# Mutating an antibody Fv against a CUB domain of human cubilin

The target, a CUB domain of human cubilin: CGGIQIGDSGVITSPNYPNAYDSLTHCSSLLEAPQGHTITLTFSDFDIEPHTTCAWDSVTVRNGGSPESPIIGQYCGNSNPRTIQSGSNQLVVTFNSDHSLQGGGFYATWNTQ

The starting Fv, with each chain numbered sequentially: VH: QVQLQESGPGLVKPSETLSLTCTVSGFSVSEYNHHWVRQAPGKGLEWLGVIWGDGDTLYNTPFTSRLTISVDTSKNQFSLKLSSVTAADTAVYYCARGRGGSLDHWGQGTLVTVSS VL: EIVLTQSPDFQSVTPKEKVTITCRASQSIIFNLHWYQQKPDQSPKLLIKHASILESGIPSRFSGSGSGTDFTLTINSLEAEDAATYYCQQNLGDLLTFGQGTKLEIK

Co-folded model of the target and the binder:
Amino acid sequence: CGGIQIGDSGVITSPNYPNAYDSLTHCSSLLEAPQGHTITLTFSDFDIEPHTTCAWDSVTVRNGGSPESPIIGQYCGNSNPRTIQSGSNQLVVTFNSDHSLQGGGFYATWNTQ
Amino acid sequence: QVQLQESGPGLVKPSETLSLTCTVSGFSVSEYNHHWVRQAPGKGLEWLGVIWGDGDTLYNTPFTSRLTISVDTSKNQFSLKLSSVTAADTAVYYCARGRGGSLDHWGQGTLVTVSS
Amino acid sequence: EIVLTQSPDFQSVTPKEKVTITCRASQSIIFNLHWYQQKPDQSPKLLIKHASILESGIPSRFSGSGSGTDFTLTINSLEAEDAATYYCQQNLGDLLTFGQGTKLEIK
Repeated sequence: CGGIQIGDSGVITSPNYPNAYDSLTHCSSLLEAPQGHTITLTFSDFDIEPHTTCAWDSVTVRNGGSPESPIIGQYCGNSNPRTIQSGSNQLVVTFNSDHSLQGGGFYATWNTQ
Repeated sequence: QVQLQESGPGLVKPSETLSLTCTVSGFSVSEYNHHWVRQAPGKGLEWLGVIWGDGDTLYNTPFTSRLTISVDTSKNQFSLKLSSVTAADTAVYYCARGRGGSLDHWGQGTLVTVSS
Repeated sequence: EIVLTQSPDFQSVTPKEKVTITCRASQSIIFNLHWYQQKPDQSPKLLIKHASILESGIPSRFSGSGSGTDFTLTINSLEAEDAATYYCQQNLGDLLTFGQGTKLEIK
């Protein structure tokens, strides 16, 4: 988790995956496909501390490469998000955890279209 | 303790609707993704579809016109209906809990025979 | 449509030998491959997720490797209870498919 991935495919995970993620963690991953392509993001494991509004632990996906890019969704709990299609050649995936209970984390792959 | 258990009729007549229920325990049905998978006698596993915790569904392409998967949170159950069955639908039907893209807990399976 | 082809379909094996089963995807699935064991008259059991990560409670003699289109399940020192049918399964794009299965029998 964290950093920039440029290319046509890759893997992103919560910190320590497959072990439980740490409390008080914040990291953002920028995914960048070649210009003119879009990104498909598939979650293959998802176990984030549940909350009705995902206010504590969450995974947030944005369409674009900036913290101001439109949110596609914010997710927590044990039911993984459906596969996400970007509207551009960039996605930002942000993971946050607070000081509370930790989950097993997430495992996601991305590829271009 | 995480458990899933299929229930429903073991015999269905051709052209009728096959209807099965999966009762889950040890977790809330709304907390995970849930899948139906079948196995014809002596054959391999065939994925039918998934329902997400929010009620959204996705079905394997050959079944999109015949298959409905639904959830009943008050009973902690999810269900399968497969319409217009033929002998080709004879199989052991499994319900399974999804953890992301893998199926980490399975029911015991129930044989459904479609008898002409 | 992503097709998974396993090899071999059937293998007669001797205890304590190393056994290798392969799974080939019709297109790249990156690491989105999972392995299951199904003993006779039982439900499938998850062994390995994401090509190489061993599920909790699974003996360490099982391992997985591969990425893209070519994947391998290895049983390092076969036990008699490992006689079963093994399936690979992929989840790219939320549509799941299974391989046709590989049956292992004890000599």

Every structure and outcome here is a prediction, with no binding measurement behind it.

## 1. Heavy 33 and 99

The first mutant has serine in place of heavy Asn33, which hydrogen-bonds to cubilin's Asn80, and tyrosine in place of heavy Arg99, which forms salt bridges with cubilin's Asp45 and Asp47.

The predicted loss is large, so the starting design remains the incumbent, the best so far. No reliable binding geometry emerges. Removing a positive charge beside those aspartates is a plausible cause, though the serine may contribute.

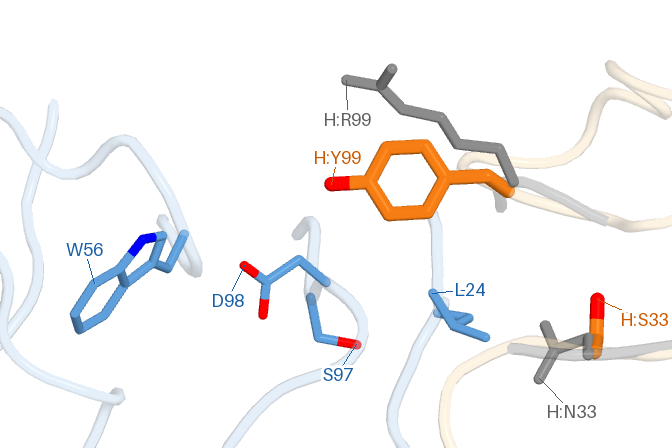
Heavy Tyr99 and Ser33 (new side chains orange, old gray, target blue) are shown with cubilin's Leu24, Trp56, Ser97 and Asp98, the old binder overlaid on the new pose. The close-ups each come from a single predicted structure, whose polar contacts are dashed; the text goes by what most predictions agree on, which may be fewer bonds.

## 2. Heavy 31 and light 31

Serine goes in place of heavy Glu31, whose backbone bonds to that of cubilin's Ser79, and leucine in place of light Phe31, which rests against cubilin's Val11.

Predicted binding hardly changes, and the incumbent stays. Serine keeps the backbone bond, which needs no particular side chain, while leucine only grazes cubilin's Val11 and Tyr107.

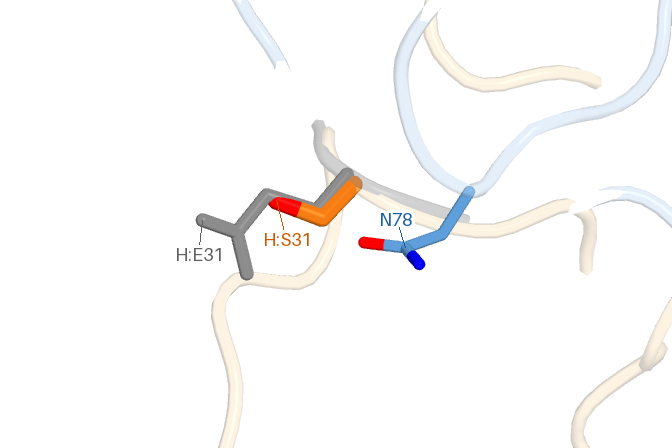
Serine in place of heavy Glu31, with cubilin's Asn78.

## 3. Heavy 31 and 56

This mutant puts threonine in place of heavy Glu31, the backbone partner of cubilin's Ser79, and tyrosine in place of heavy Asp56, which salt-bridges cubilin's Arg82.

The pair is computed to be unfavorable. The Fv shifts, threonine makes no lasting contact, and tyrosine lies against the arginine without balancing its charge, which may explain the loss.

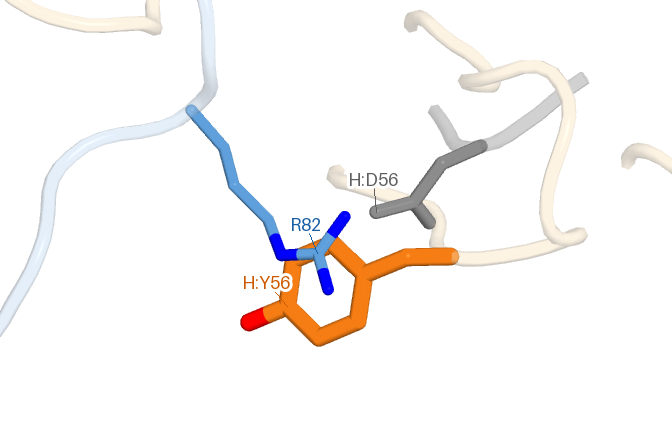
Tyrosine in place of heavy Asp56, with cubilin's Arg82.

## 4. Heavy 32 and 58

Asparagine stands in place of heavy Tyr32, which leans on cubilin's Asn78, and glutamate in place of heavy Leu58, which brushes cubilin's Arg82.

The calculation has no clear preference, leaving the incumbent in place. Asparagine hydrogen-bonds to cubilin's Asn78 and Ser79, and glutamate salt-bridges the arginine. Heavy Glu31 and Gly53 lose their bonds to that serine, perhaps cancelling the benefit.

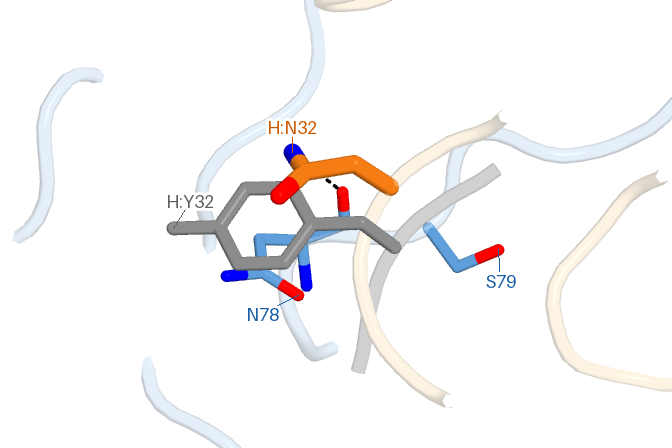
Asparagine in place of heavy Tyr32, with cubilin's Asn78 and Ser79.

## 5. Heavy 99 and light 93

Lysine goes in place of heavy Arg99, the partner of cubilin's Asp45 and Asp47, and phenylalanine in place of light Gly93, whose backbone bonds to cubilin's Thr42.

The mutant is predicted to bind worse. Lysine touches both aspartates but salt-bridges only cubilin's Asp47, while phenylalanine trades the backbone bond for contact with cubilin's Thr40. Either lost interaction could be responsible.

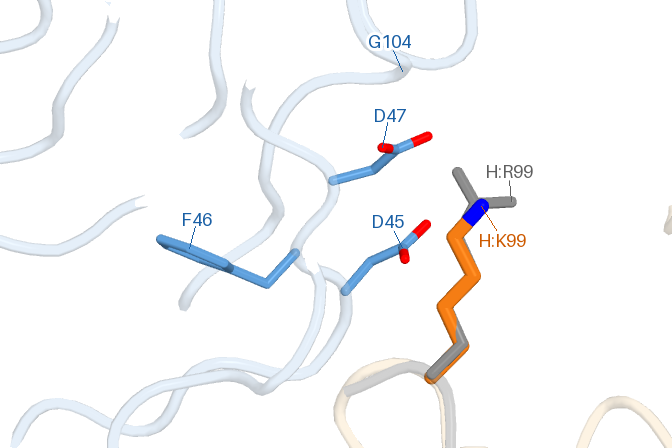
Lysine in place of heavy Arg99, with cubilin's Asp45, Phe46, Asp47 and Gly104.

## 6. Heavy 33 and light 51

Here aspartate is in place of heavy Asn33, which bonds to cubilin's Asn80, and valine in place of light Ala51, which has no consistent target contact.

By the model, this mutant is far less likely to bind. Its placement is too uncertain for contacts to explain why, and neither mutation can be blamed alone.

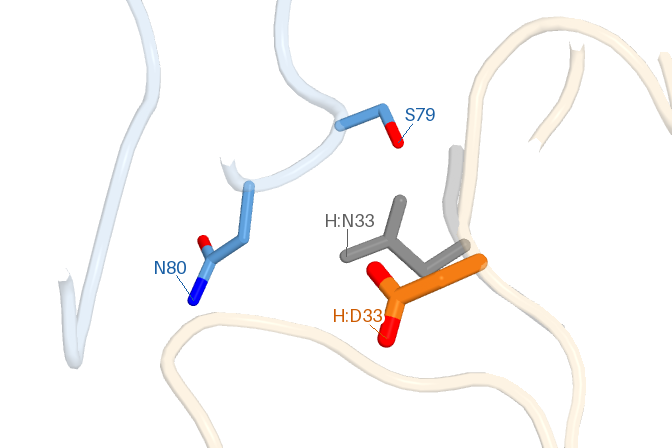
Aspartate in place of heavy Asn33, with cubilin's Ser79 and Asn80.

## 7. Heavy 31 and 56

Serine in place of heavy Glu31, the backbone partner of cubilin's Ser79, accompanies glutamine in place of heavy Asp56, the charge partner of cubilin's Arg82.

The calculation strongly disfavors the pair and finds no dependable arrangement. Since mutant 2 tolerates this serine, suspicion falls on losing the acid at heavy 56, as in mutant 3.

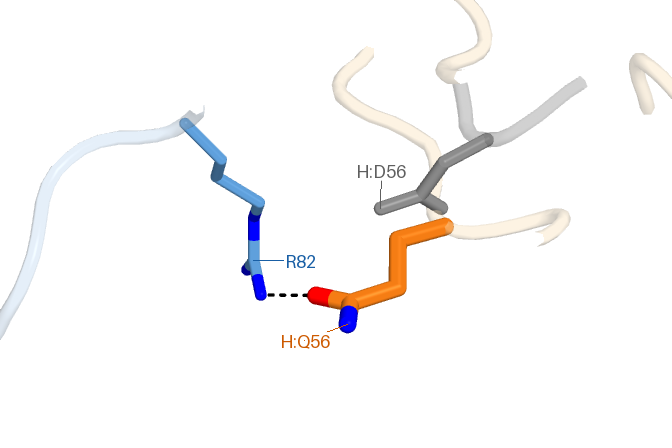
Glutamine in place of heavy Asp56, with cubilin's Arg82.

## 8. Heavy 101

The sole mutation is alanine in place of heavy Gly101, which shares a backbone hydrogen bond with cubilin's Ser44.

A slight predicted gain makes this the incumbent. Alanine keeps the bond and adds packing against that serine, which gains a hydrogen bond from light His50 but loses those from light Asn32 and Asn91. The added methyl group probably fills a little space, with such exchanges limiting the benefit.

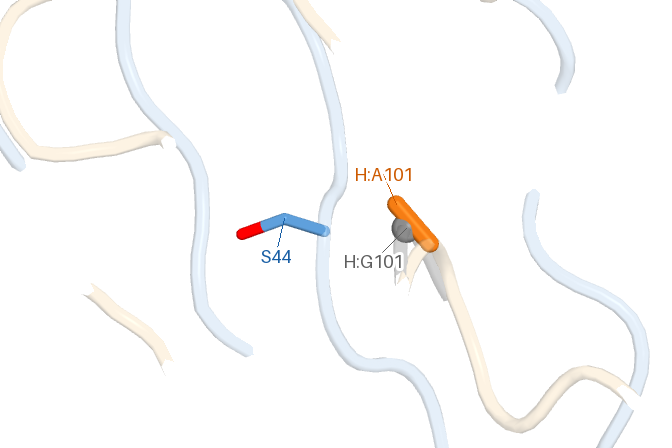
Alanine in place of heavy Gly101, with cubilin's Ser44.

## 9. Light 91

Threonine goes in place of light Asn91, now only in glancing contact with cubilin's Thr42, Phe43 and Ser44.

The result is a predicted loss. Threonine makes no stable target contact, and heavy Arg99 loses its packing against cubilin's Asp45. The asparagine may help position neighboring loops, although the contacts do not establish this.

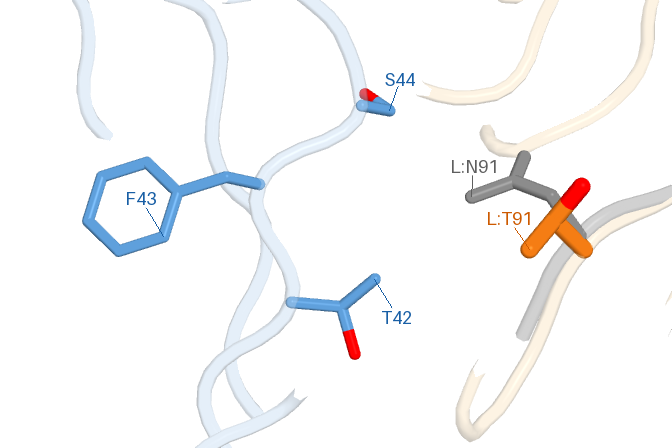
Threonine in place of light Asn91, with cubilin's Thr42, Phe43 and Ser44.

## 10. Heavy 100 and light 32

This mutant carries tyrosine in place of heavy Gly100, which skims cubilin's Ser44, Asp45, Phe46 and Asn80, and histidine in place of light Asn32, which touches and hydrogen-bonds to cubilin's Thr109.

It is predicted to bind far worse, with no trustworthy model of the complex. Both mutations add bulk close to the target, so crowding is a reasonable guess.

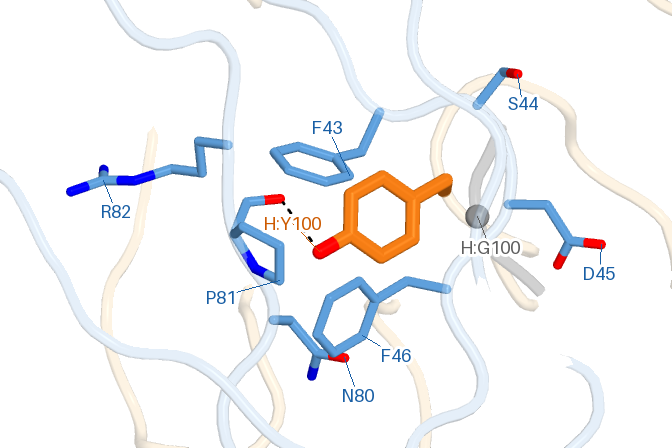
Tyrosine in place of heavy Gly100, with cubilin's Phe43 to Phe46 and Asn80 to Arg82.

## 11. Heavy 53 and 100

Serine stands in place of heavy Gly53, which grazes cubilin's Ser79, and leucine in place of heavy Gly100, lightly touching cubilin's Ser44 to Phe46 and Asn80.

The combination is disfavored by the calculation. Serine bonds to cubilin's Ser79 and leucine packs broadly, but heavy Asn33 and Trp52 lose their bonds to cubilin's Asn80. The added bulk seems to displace interactions worth more than those it creates.

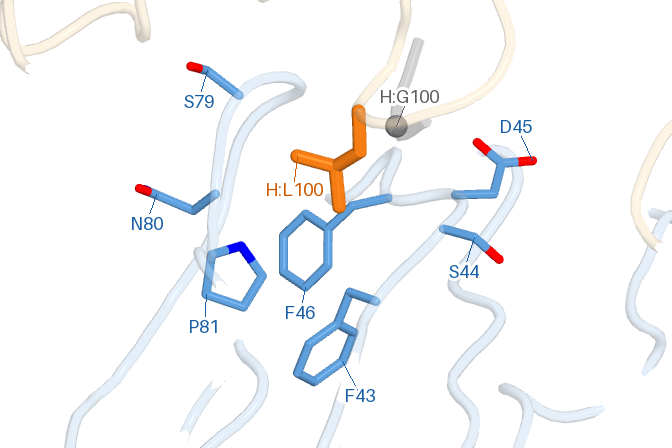
Leucine in place of heavy Gly100, with cubilin's Phe43 to Phe46 and Ser79 to Pro81.

## 12. Heavy 100 and 101

Asparagine goes in place of heavy Gly100, which skims that same patch, and glutamine in place of heavy Ala101, which sits against and bonds to cubilin's Ser44.

This is computed to be highly unfavorable. Asparagine hydrogen-bonds to the backbone of cubilin's Asp45, Phe46 and Asn80, but glutamine loses alanine's backbone bond, and light His50 loses its bond to the same serine. The loop probably lacks room for both larger residues.

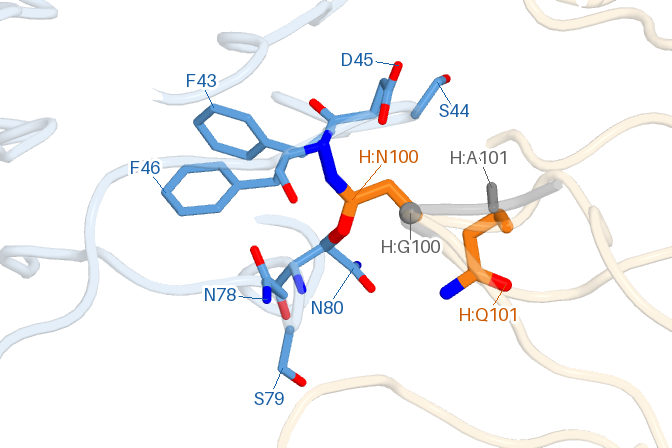
Asparagine and glutamine in place of heavy Gly100 and Ala101, with cubilin's Phe43 to Phe46 and Asn78 to Asn80.

## 13. Heavy 102 and light 31

Lysine is put in place of heavy Ser102, which brushes cubilin's Ser44, and glutamate in place of light Phe31, which rests on cubilin's Val11.

The mutant is predicted to bind better and becomes the incumbent. Lysine takes over a salt bridge to cubilin's Asp45 from light Lys49, and glutamate hydrogen-bonds to cubilin's Tyr107. Extra positive charge beside the acidic strand plausibly helps, though the mutations arrive together.

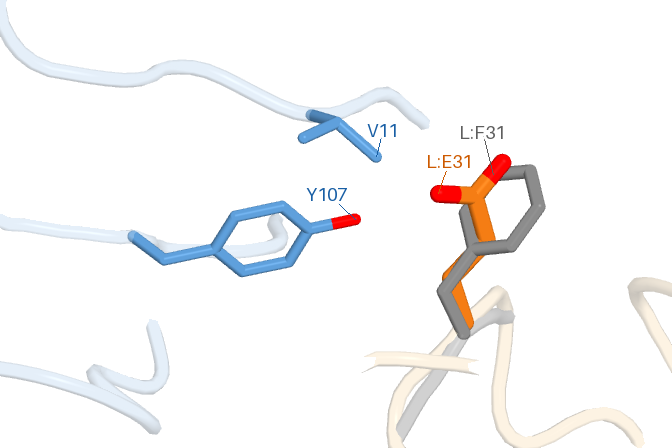
Glutamate in place of light Phe31, with cubilin's Val11 and Tyr107.

## 14. Heavy 31

Serine appears alone in place of heavy Glu31, which now only skirts cubilin's Asn78 and Ser79.

The mutation is computed to be neutral and is not kept. The backbone bond to cubilin's Ser79 returns, but apparently neither it nor the side chain matters much.

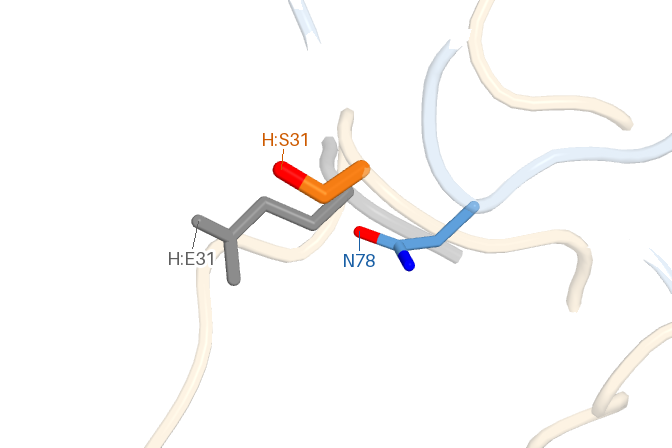
Serine in place of heavy Glu31, with cubilin's Asn78.

## 15. Heavy 101

Valine goes in place of heavy Ala101, which has both packing and a backbone bond with cubilin's Ser44.

There is no clear predicted gain or loss, so alanine stays. Valine preserves both interactions, suggesting that a little more bulk fits here without adding much.

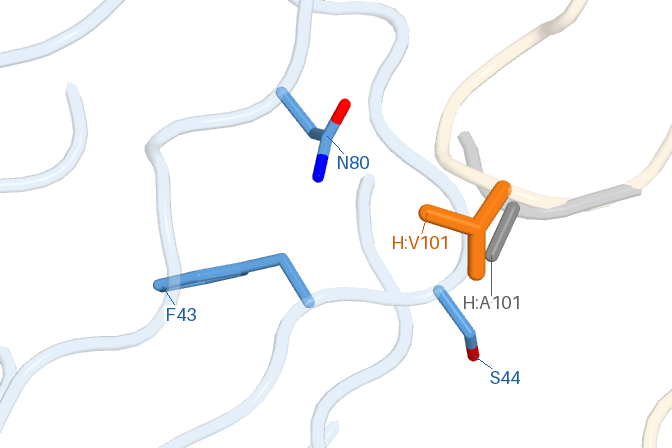
Valine in place of heavy Ala101, with cubilin's Phe43, Ser44 and Asn80.

## 16. Heavy 33 and 99

This mutant has aspartate in place of heavy Asn33, which bonds to cubilin's Asn80, and lysine in place of heavy Arg99, which salt-bridges cubilin's Asp45 and Asp47.

It is favored by the calculation and becomes the incumbent. Aspartate hydrogen-bonds to cubilin's Ser79 and the backbone of its Asn80, while lysine keeps both salt bridges. A better hold on that loop may explain the gain. These mutations also appear in the disfavored mutants 5 and 6, so their value likely depends on their companions or on the changes adopted since.

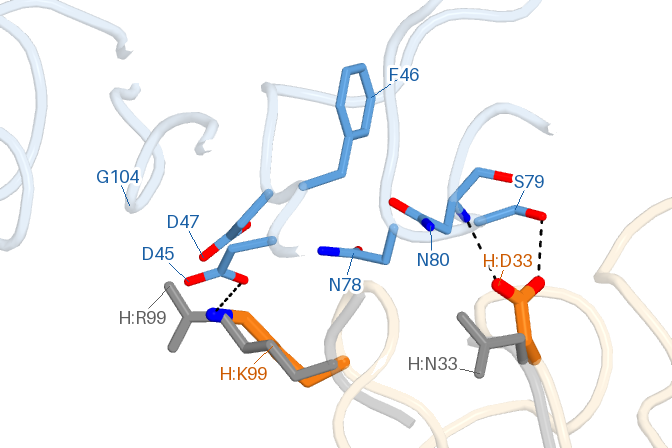
Lysine and aspartate in place of heavy Arg99 and Asn33, with cubilin's Asp45 to Asp47 and Asn78 to Asn80.

## 17. Heavy 52 and light 31

Tyrosine goes in place of heavy Trp52, which lies against cubilin's Arg82 and bonds to its Asn80 backbone, and glycine in place of light Glu31, which bonds to cubilin's Tyr107.

By the model, the mutant is about as likely to bind, and the incumbent stands. Both hydrogen bonds vanish, yet tyrosine still covers the arginine, suggesting that aromatic packing matters more.

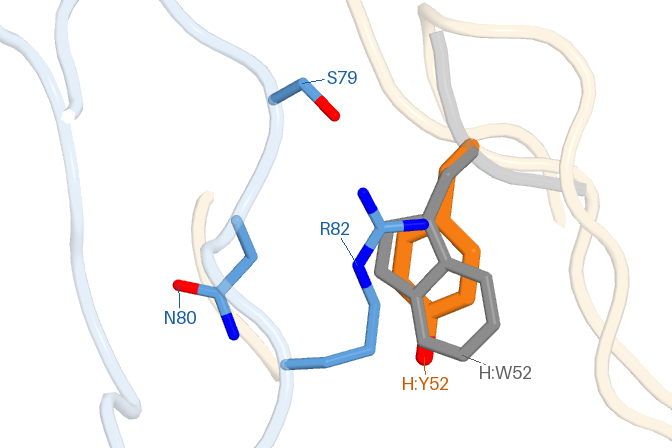
Tyrosine in place of heavy Trp52, with cubilin's Ser79, Asn80 and Arg82.

## 18. Light 31

Phenylalanine returns in place of light Glu31, the hydrogen-bond partner of cubilin's Tyr107.

Predicted binding is essentially unchanged, so glutamate stays. The ring again meets cubilin's Val11. Because undoing this half of mutant 13 costs little, heavy Lys102 is the likelier source of that gain.

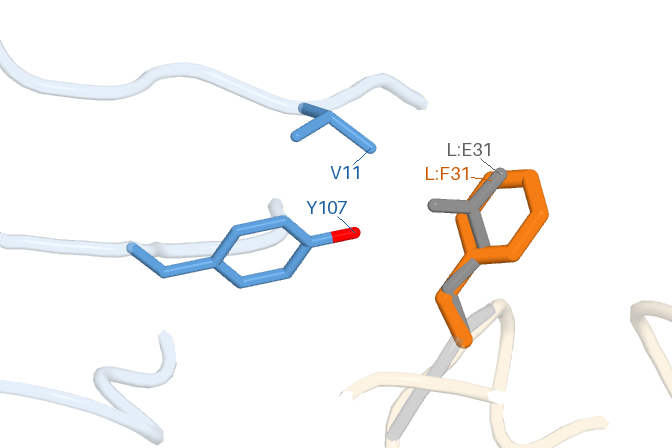
Phenylalanine in place of light Glu31, with cubilin's Val11 and Tyr107.

## What the predictions favor

The best design is mutant 16, carrying heavy Asp33, Lys99, Ala101 and Lys102 with light Glu31. It is predicted to bind far better than the start.

Its sequence: VH: QVQLQESGPGLVKPSETLSLTCTVSGFSVSEYDHHWVRQAPGKGLEWLGVIWGDGDTLYNTPFTSRLTISVDTSKNQFSLKLSSVTAADTAVYYCARGKGAKLDHWGQGTLVTVSS VL: EIVLTQSPDFQSVTPKEKVTITCRASQSIIENLHWYQQKPDQSPKLLIKHASILESGIPSRFSGSGSGTDFTLTINSLEAEDAATYYCQQNLGDLLTFGQGTKLEIK

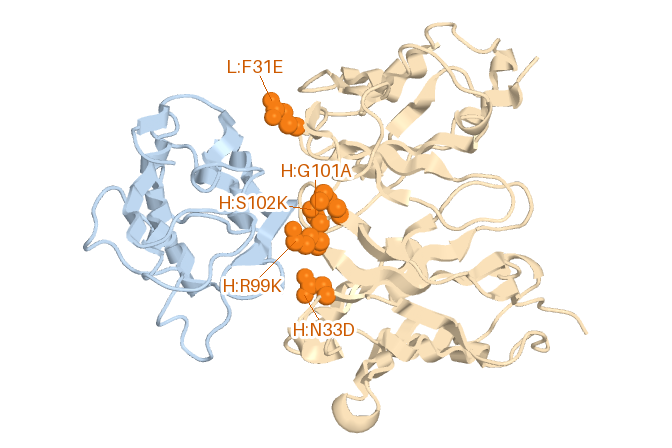
The whole final complex, with cubilin pale blue, the Fv pale orange and side chains that differ from the start as orange spheres.

The predictions favor matching charges on either side of the site. Cubilin's Asp45 and Asp47 suit positive side chains at heavy 99 and 102, while its Arg82 suits an acid at heavy 56, supported by heavy Asp54 and an aromatic ring at heavy 52. Cubilin's Ser79 and Asn80 take hydrogen bonds from heavy 33, where aspartate is favored alongside heavy Lys99.

Near cubilin's Ser44, the model prefers small residues: glycine at heavy 100 and alanine or valine at heavy 101. Light His50 and Ile53 cover cubilin's Tyr17, light Ile30 and Asn32 meet its Thr109, and light Asp94 bonds to its Thr83, though none is varied alone. Position 31 is tolerant in both chains.

The calculations argue against removing the charge at heavy 56 or 99, enlarging heavy 100, or putting threonine in place of light Asn91. Only the last of these warnings rests on a single mutation; the others are inferred from pairs.